Q: The target is a redoxin family protein from Pseudomonadota: ATVPQALFSLKTPDNRPASVFLKKDKPTLIKFWASWCPLCLSELGQTEKWAQDAKFSSANLITVASPGFLHEKKDGDFQKWYAGLNYPKLPVVTDNGGTIAQSLNISVYPSWALI

The starting nanobody, numbered sequentially along its chain, is: QVQLQESGGGLVQAGGSLRLSCAASGRSFSLLIMGWFRQAPGKEREFVAAVNRIFGNTYYADSVKGRFTISRDNAKNTVFLQMNSLKPEDTAVYYCAGSNVQPGGFTAGSFAYWGKGTQVTVSS

Modelled complex:
């Protein structure tokens, strides 16, 4: 599957389909992040604001967490941890095993990619 | 598939200016980073400048900082390199380069797409 196709198969931490954030006609801007990454955590609020900003409406802006990849919590533990945060408008999808991150050669967090 | 086409190269006197352009076509809307590398005879390709097309951040090699300015026109999928105060040492083939991913460092290996290059020659 292509990276765009793989994105549409993902779900949010509360198990909603990624299509709630994604339009097929738009490029997708992805921020890759991890729960153990202090810089990533310090930026979540700003990323949430950008996701709501009409300036970026020409693209799908989402973030991808990758449970079980690069020392990230496994899926169930990540979901429990994330449920304790208060970023209700932050678009997060989970990619168990980090398949998208690996296909784009992401090895450091935070990282941005456009697809 | 992305294609990158450079233009604007040529011969210029030391102290002069040139403006390079790079137009992207094909799936160019997916390029997050566009920029320029250069290669002088007998040397490795070196980073010159880059711009993040979404957030607008610009990056420059120390050797060109203050003299070169990179800019973008996203509507035309084009980036520009304004080169002022040119020196003979700036003589090189200049290559446009692009990437879907913001790299941690700006090396040639970090970029997936390349133009064919345009010659810049600065005479003394």
């Amino acid at each position: 599957a292509t990276v765009p196709q793989a994105l549409f198969s993902l779900k949010t931490p509360d198990n909603r389909p990624a299509s709630v954030f994604l339009k097929k006609d738009k490029p997708t801007l992805i921020k890759f992040w991890a729960s153990w990454c202090p810089l990533c955590l310090s930026e979540l609020g700003q990323t949430e604001k950008w996701a709501q900003d009409a300036k970026f409406s020409s693209a799908n802006l989402i973030t991808v967490a990758s449970p079980g990849f690069l020392h990230e919590k496994k899926d169930g533990d990540f979901q429990k941890w994330y449920a304790g945060l208060n970023y209700p408008k932050l678009p997060v999808v989970t990619d168990n095993g980090g398949t998208i991150a690996q296909s784009l050669n992401i090895s450091v967090y935070p990282s941005w990619a456009l697809i | 598939q992305v294609q990158l086409q450079e233009s604007g190269g040529g011969l210029v006197q030391a102290g002069g200016s040139l403006r390079l352009s790079c137009a992207a076509s094909g799936r160019s809307f997916s390029l997050l980073i566009m920029g320029w590398f250069r290669q002088a005879p007998g040397k490795e390709r070196e980073f010159v400048a880059a711009v993040n097309r979404i957030f607008g951040n610009t990056y420059y090699a120390d050797s060109v900082k203050g003299r070169f300015t990179i800019s973008r026109d996203n509507a035309k999928n084009t980036v520009f390199l304004q080169m002022n105060s040119l020196k003979p040492e700036d003589t090189a083939v200049y290559y446009c380069a692009g990437s879907n991913v913001q790299p941690g460092g700006f090396t040639a290996g970090s970029f997936a797409y390349w133009g064919k290059g345009t010659q810049v020659t600065v005479s003394s």

A: All structures and binding effects here are computed, not measured, and rest on how a predictive model judges the interface.

Q: Binder Phe55 in CDR2 nestles among target Leu29, Trp50, Phe56 and Trp112, and Gln102 in CDR3 forms a backbone hydrogen bond with target Trp112. Would F55L+Q102N be expected to raise or lower binding?

A: Lower it sharply, most likely. No reliable bound arrangement emerges. Leucine may underfill that aromatic cluster, though either swap could be responsible.

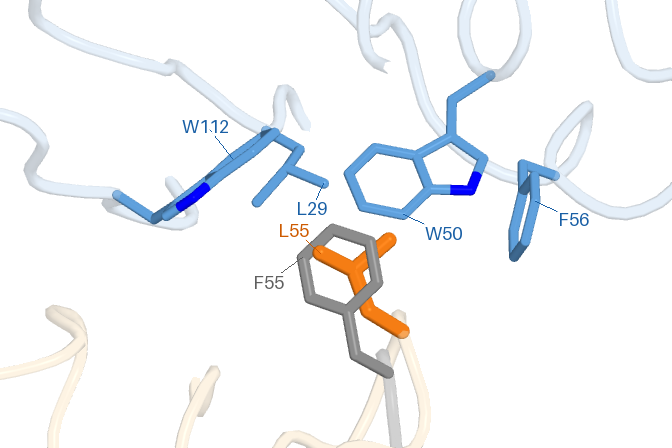
F55L beside target Leu29, Trp50, Phe56 and Trp112, with the old side chain gray, the new one orange and target residues blue. These views use one predicted model apiece and draw its polar contacts as dashes; the description keeps to bonds found in a majority of the models.

Q: Binder Ser30 in CDR1 rests against target Ile115, while Asn100 in CDR3 hydrogen-bonds to the backbone of target Leu114. How does predicted affinity change with S30I+N100F?

A: It falls steeply, and the nanobody cannot be placed with confidence. Phenylalanine may crowd the backbone pairing, and its side chain offers no hydrogen bond.

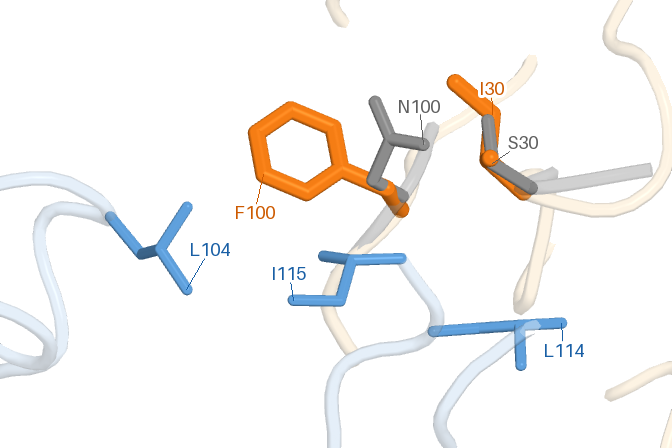
S30I+N100F near target Leu104, Leu114 and Ile115.

Q: Binder Gly104 and Gly109, both in CDR3, have no lasting target contact. Is G104R+G109S a predicted improvement?

A: Yes, and it becomes the best design so far. Arg104 lies against target Leu39 and Pro110 and forms a backbone hydrogen bond with Pro110. Ser109 makes no stable contact, and binder Ile54 loses target Leu114. Arginine's long hydrocarbon stem plausibly extends the interface, although neither swap is isolated.

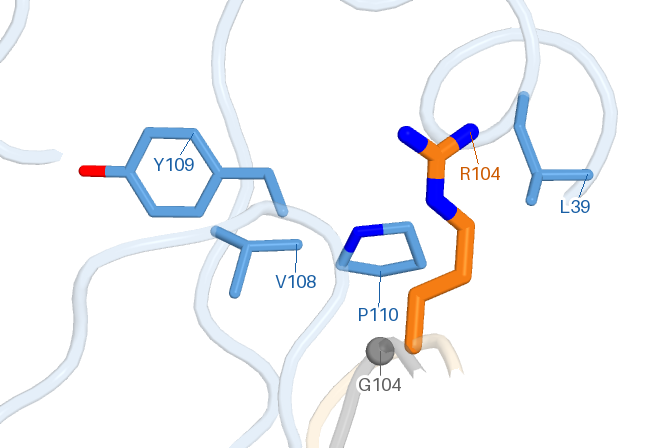
G104R near target Leu39, Tyr109 and Pro110, with the old binder overlaid on the new pose.

Q: Binder Ser30 now only grazes target Leu114, and Asn100 keeps its backbone bond there. Should S30R+N100I raise or lower binding against the best design so far?

A: Lower it, most likely. Ile100 preserves the backbone bond, and Arg30 merely brushes target Leu114 and Ile115. The contacts change too little to explain the drop.

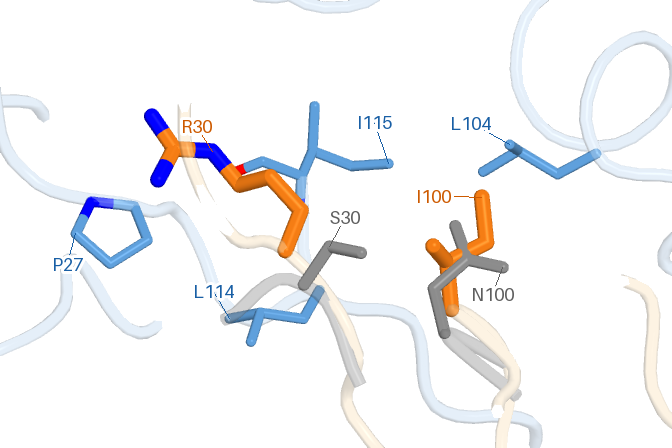
S30R+N100I near target Leu114 and Ile115.

Q: Binder Asn100 and Gln102 pair through their backbones with target Leu114 and Trp112. What does N100W+Q102Y do to predicted affinity?

A: It drops heavily, leaving no dependable complex. Two large rings may keep CDR3 from lying close enough to that target strand.

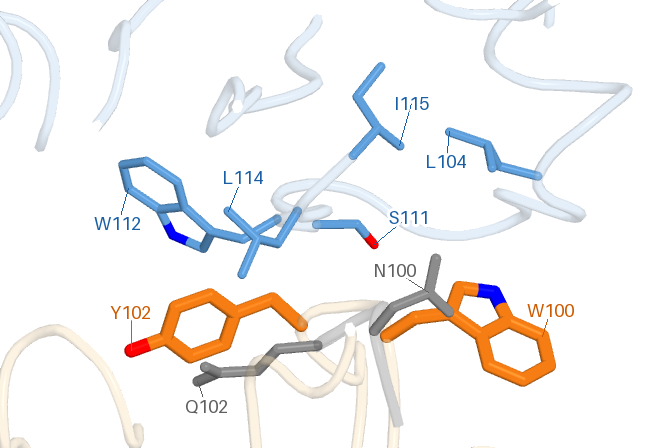
N100W+Q102Y overlaid on the earlier pose, near target Ser111, Trp112 and Leu114.

Q: Binder Leu32 in CDR1 touches target Leu29, Trp112, Ala113 and Leu114, while Arg53 in CDR2 skims Leu114. Does L32V+R53S come out ahead in the prediction?

A: No, it is a large step backward, with no convincing binding mode. The shorter valine may not reach across this hydrophobic patch, though losing the arginine could also matter.

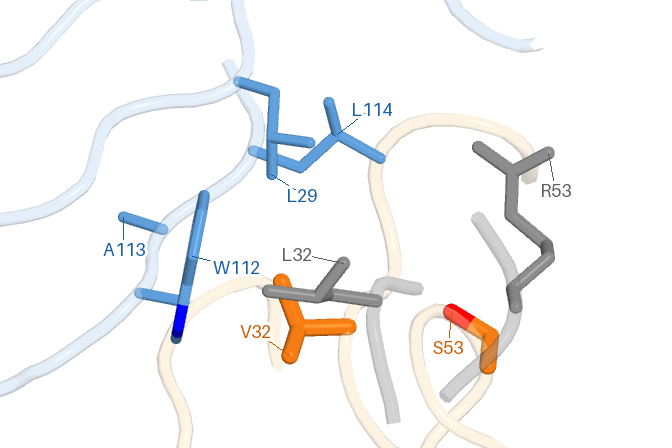
L32V+R53S near target Leu29, Trp112, Ala113 and Leu114.

Q: Binder Ser30 and Arg53 each touch target Leu114 only lightly. Which way would S30I+R53I be expected to move binding?

A: Upward, and both swaps are carried forward. Ile30 still just grazes target Leu114 and Ile53 has no persistent contact, but binder Asn100 regains a second hydrogen bond to the Leu114 backbone. The benefit may therefore be indirect. The result also points to N100F and L32V as the likelier causes of the earlier losses.

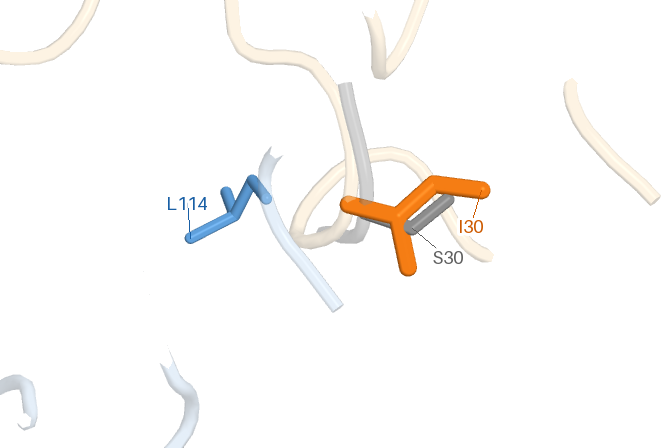
S30I beside target Leu114.

Q: Binder Phe55 now reaches target Leu61 as well as Leu29, Trp50, Phe56 and Trp112, and Asn100 bonds to target Leu114. Describe the predicted affinity of F55Y+N100P.

A: It falls far, and no trustworthy pose remains. Proline lacks the backbone NH used in strand pairing, while tyrosine may push a hydroxyl into a greasy pocket. Either could be enough.

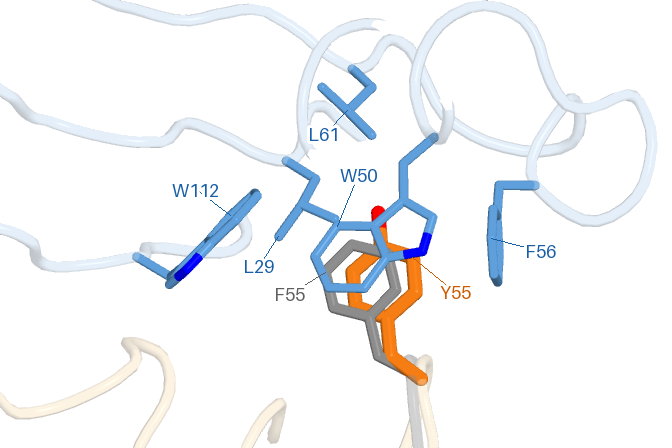
F55Y overlaid on the earlier pose, among target Leu29, Trp50, Phe56, Leu61 and Trp112.

Q: Binder Ile54 in CDR2 leans on target Leu29, with Asn100 still bonded to target Leu114. Is I54L+N100Y predicted to beat the best design so far?

A: No, it is much worse, and its placement is uncertain. Every variant with an aromatic residue at binder position 100 fares this way, suggesting limited room, though each carries a second swap.

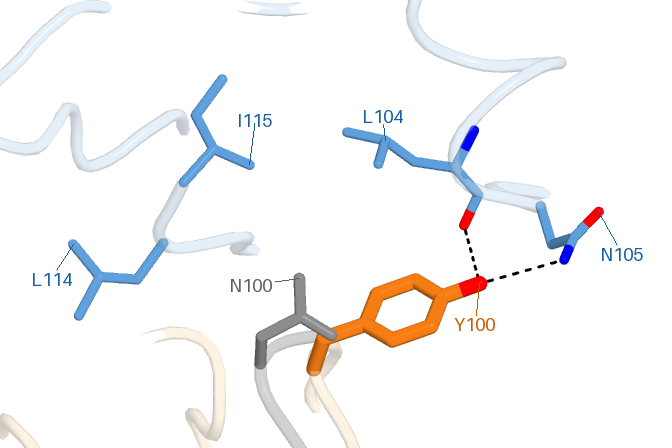
N100Y near target Leu104, Asn105, Leu114 and Ile115.

Q: Binder Asn57 in CDR2 brushes target Trp50, and Pro103 in CDR3 skirts target Val108, Pro110 and Ser111. Would N57K+P103A be expected to strengthen or weaken binding?

A: Strengthen it, most likely, making this the best design so far. Lys57 holds no target contact, and Ala103 keeps the same light ones. The gains lie elsewhere: binder Ile30 settles against target Leu114 and Ile115, and binder Leu32 against Leu114. Removing the rigid proline may let the nanobody seat better, but the lysine could contribute too.

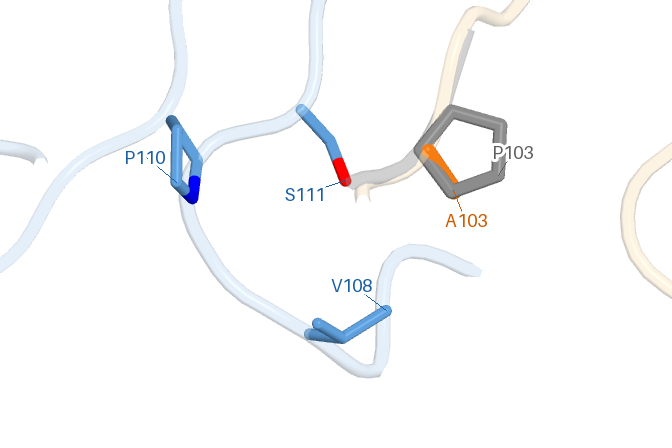
P103A beside target Val108, Pro110 and Ser111.

Q: Binder Ile30 covers target Leu114 and Ile115, and Phe55 fills its hydrophobic pocket. What happens to predicted affinity with I30F+F55M?

A: It falls. Phe30 keeps only target Ile115, while Met55 keeps Trp50 and Phe56 but loses Leu29, Leu61 and Trp112. Both replacements are hydrophobic, so shape seems to matter as well as greasiness.

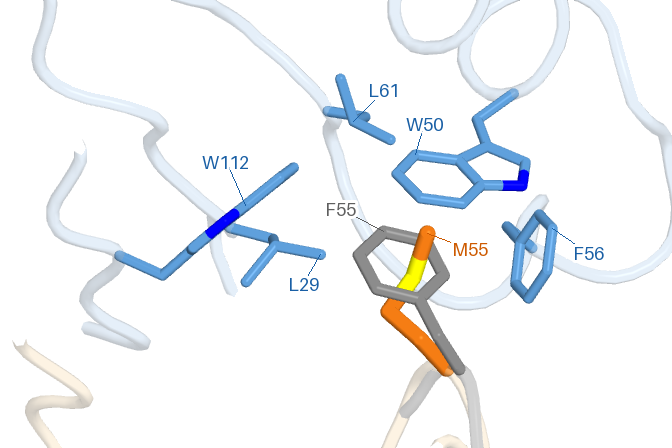
F55M among target Leu29, Trp50, Phe56, Leu61 and Trp112.

Q: Binder Ala103 lightly touches target Val108, Pro110 and Ser111. Arg104 lies along target Leu39, Tyr109 and Pro110, with a backbone bond to Pro110. Is restoring the original residues, A103P+R104G, a predicted improvement?

A: No, a large step backward. Pro103 brushes only target Pro110 and Ser111. Gly104 keeps the Pro110 bond and adds one to Ser111, but the arginine's packing disappears, and binder Ile30 loses target Leu114 and Ile115. Backbone bonds apparently cannot make up for that lost surface.

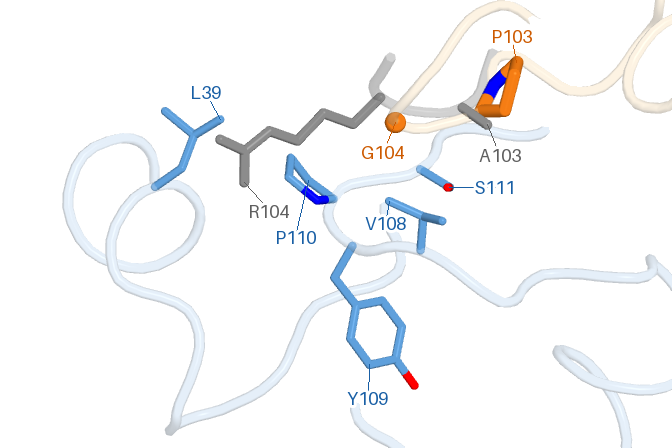
A103P+R104G near target Leu39, Tyr109, Pro110 and Ser111.

Q: Binder Leu32 spans target Leu29 and Trp112 through Leu114, while Arg104 covers target Leu39, Tyr109 and Pro110. Should L32K+R104Y raise or lower binding?

A: Lower it greatly, in all likelihood, as no credible complex forms. Lysine would bury a charge in a hydrophobic patch, and a stiff tyrosine may not fit where flexible arginine does.

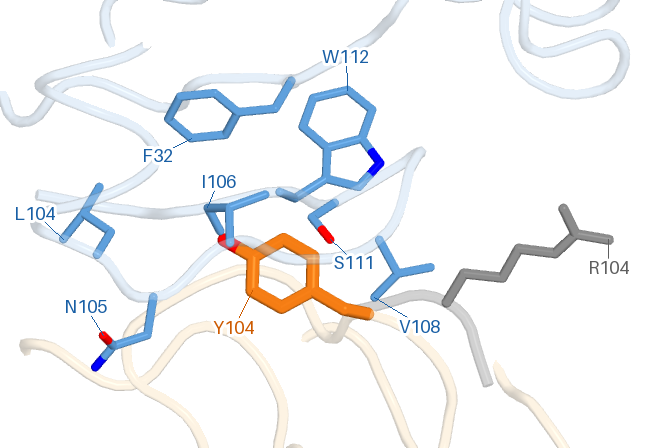
R104Y overlaid on the earlier pose, near target Ile106, Val108, Ser111 and Trp112.

Q: Binder Leu31 in CDR1 grazes target Leu114, and Phe55 sits in the pocket by target Trp50. How does predicted affinity respond to L31S+F55I?

A: It falls steeply. Ser31 retains the light touch, but Ile55 reaches only target Trp50 and Phe56. Binder Gln102 gains packing against target Trp112, while Ile30 loses target Ile115. As with methionine, a partly empty pocket is the likely cost.

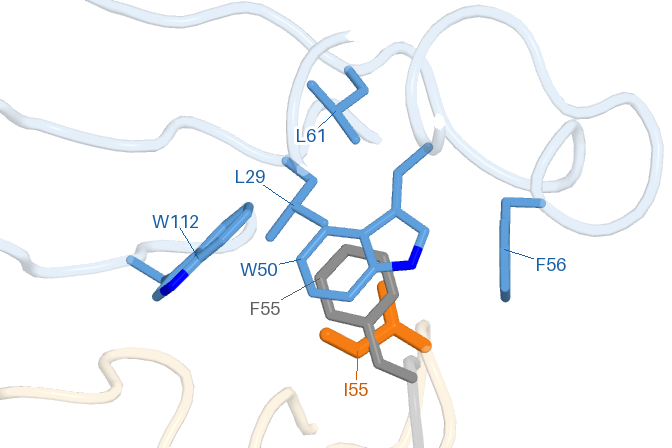
F55I among target Leu29, Trp50, Phe56, Leu61 and Trp112.

Q: With binder Leu32 against the target's Trp112 strand and Arg104 beside target Pro110, is L32F+R104P predicted to do better?

A: No, a step backward. Phe32 keeps target Leu29, Trp112 and Leu114 but loses Ala113. Pro104 meets target Val108 and Pro110, giving up Leu39, Tyr109 and the backbone bond. Binder Ile30 loses its packing, and Ile54 trades target Leu29 for Phe56. Proline's short reach and missing NH may both hurt, and the larger Phe32 may displace its neighbors.

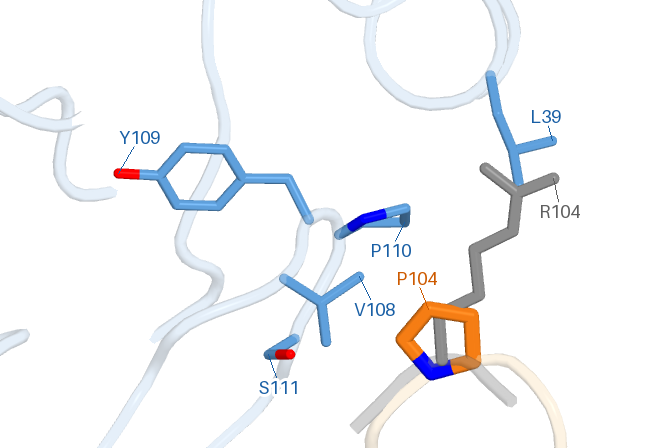
R104P near target Leu39, Val108, Tyr109 and Pro110.

Q: Binder Leu32 and Phe55 both contact target Leu29 and Trp112. Would L32V+F55Y be expected to help or hurt binding?

A: Hurt it badly, most likely, with no well-defined pose. Each swap also appears in an earlier large loss, which fits a hydrophobic surface that tolerates neither a gap nor a hydroxyl.

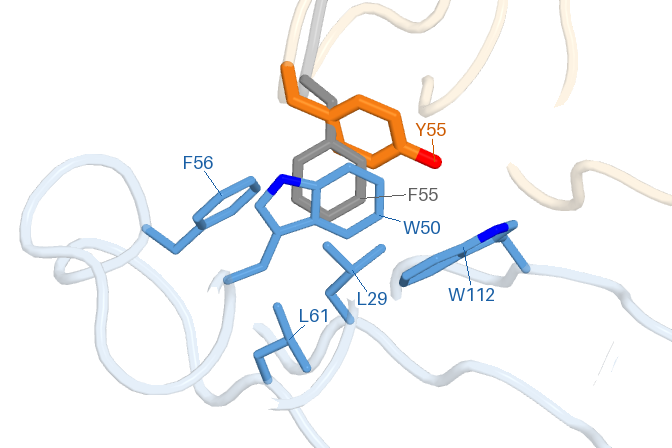
F55Y among target Leu29, Trp50, Phe56, Leu61 and Trp112.

Q: Which design is best overall?

A: The one carrying S30I+R53I+N57K+P103A+G104R+G109S. It is predicted to bind far better than the start, with a confidently modelled interface.

Its sequence is: QVQLQESGGGLVQAGGSLRLSCAASGRSFILLIMGWFRQAPGKEREFVAAVNIIFGKTYYADSVKGRFTISRDNAKNTVFLQMNSLKPEDTAVYYCAGSNVQARGFTASSFAYWGKGTQVTVSS

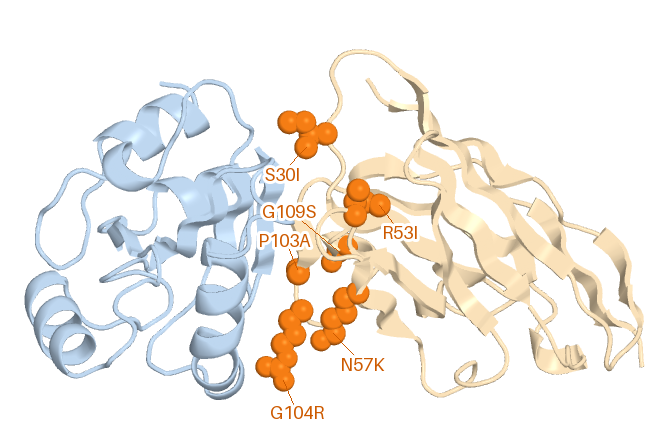
The final complex, with the target pale blue, the binder pale orange and the changed side chains as orange spheres.

Q: What does this target want from a binder?

A: The predictions favor close hydrophobic packing beside a backbone pairing. Binder Phe55 fills the pocket of target Leu29, Trp50, Phe56, Leu61 and Trp112. Binder Leu32, flanked by Ile30 and Ile54, covers target Leu29 and the strand from Trp112 to Ile115. In CDR3, the polar Asn100 and Gln102 pair with target Leu114 and Trp112, while the long, flexible Arg104 bonds to the Pro110 backbone and reaches Leu39 and Tyr109.

On the binder, they disfavor nonaromatic residues or tyrosine at 55, a shorter, bulkier or charged residue at 32, aromatics or proline at 100, and glycine, proline or tyrosine at 104. Since the swaps come in pairs, each of these preferences is an inference.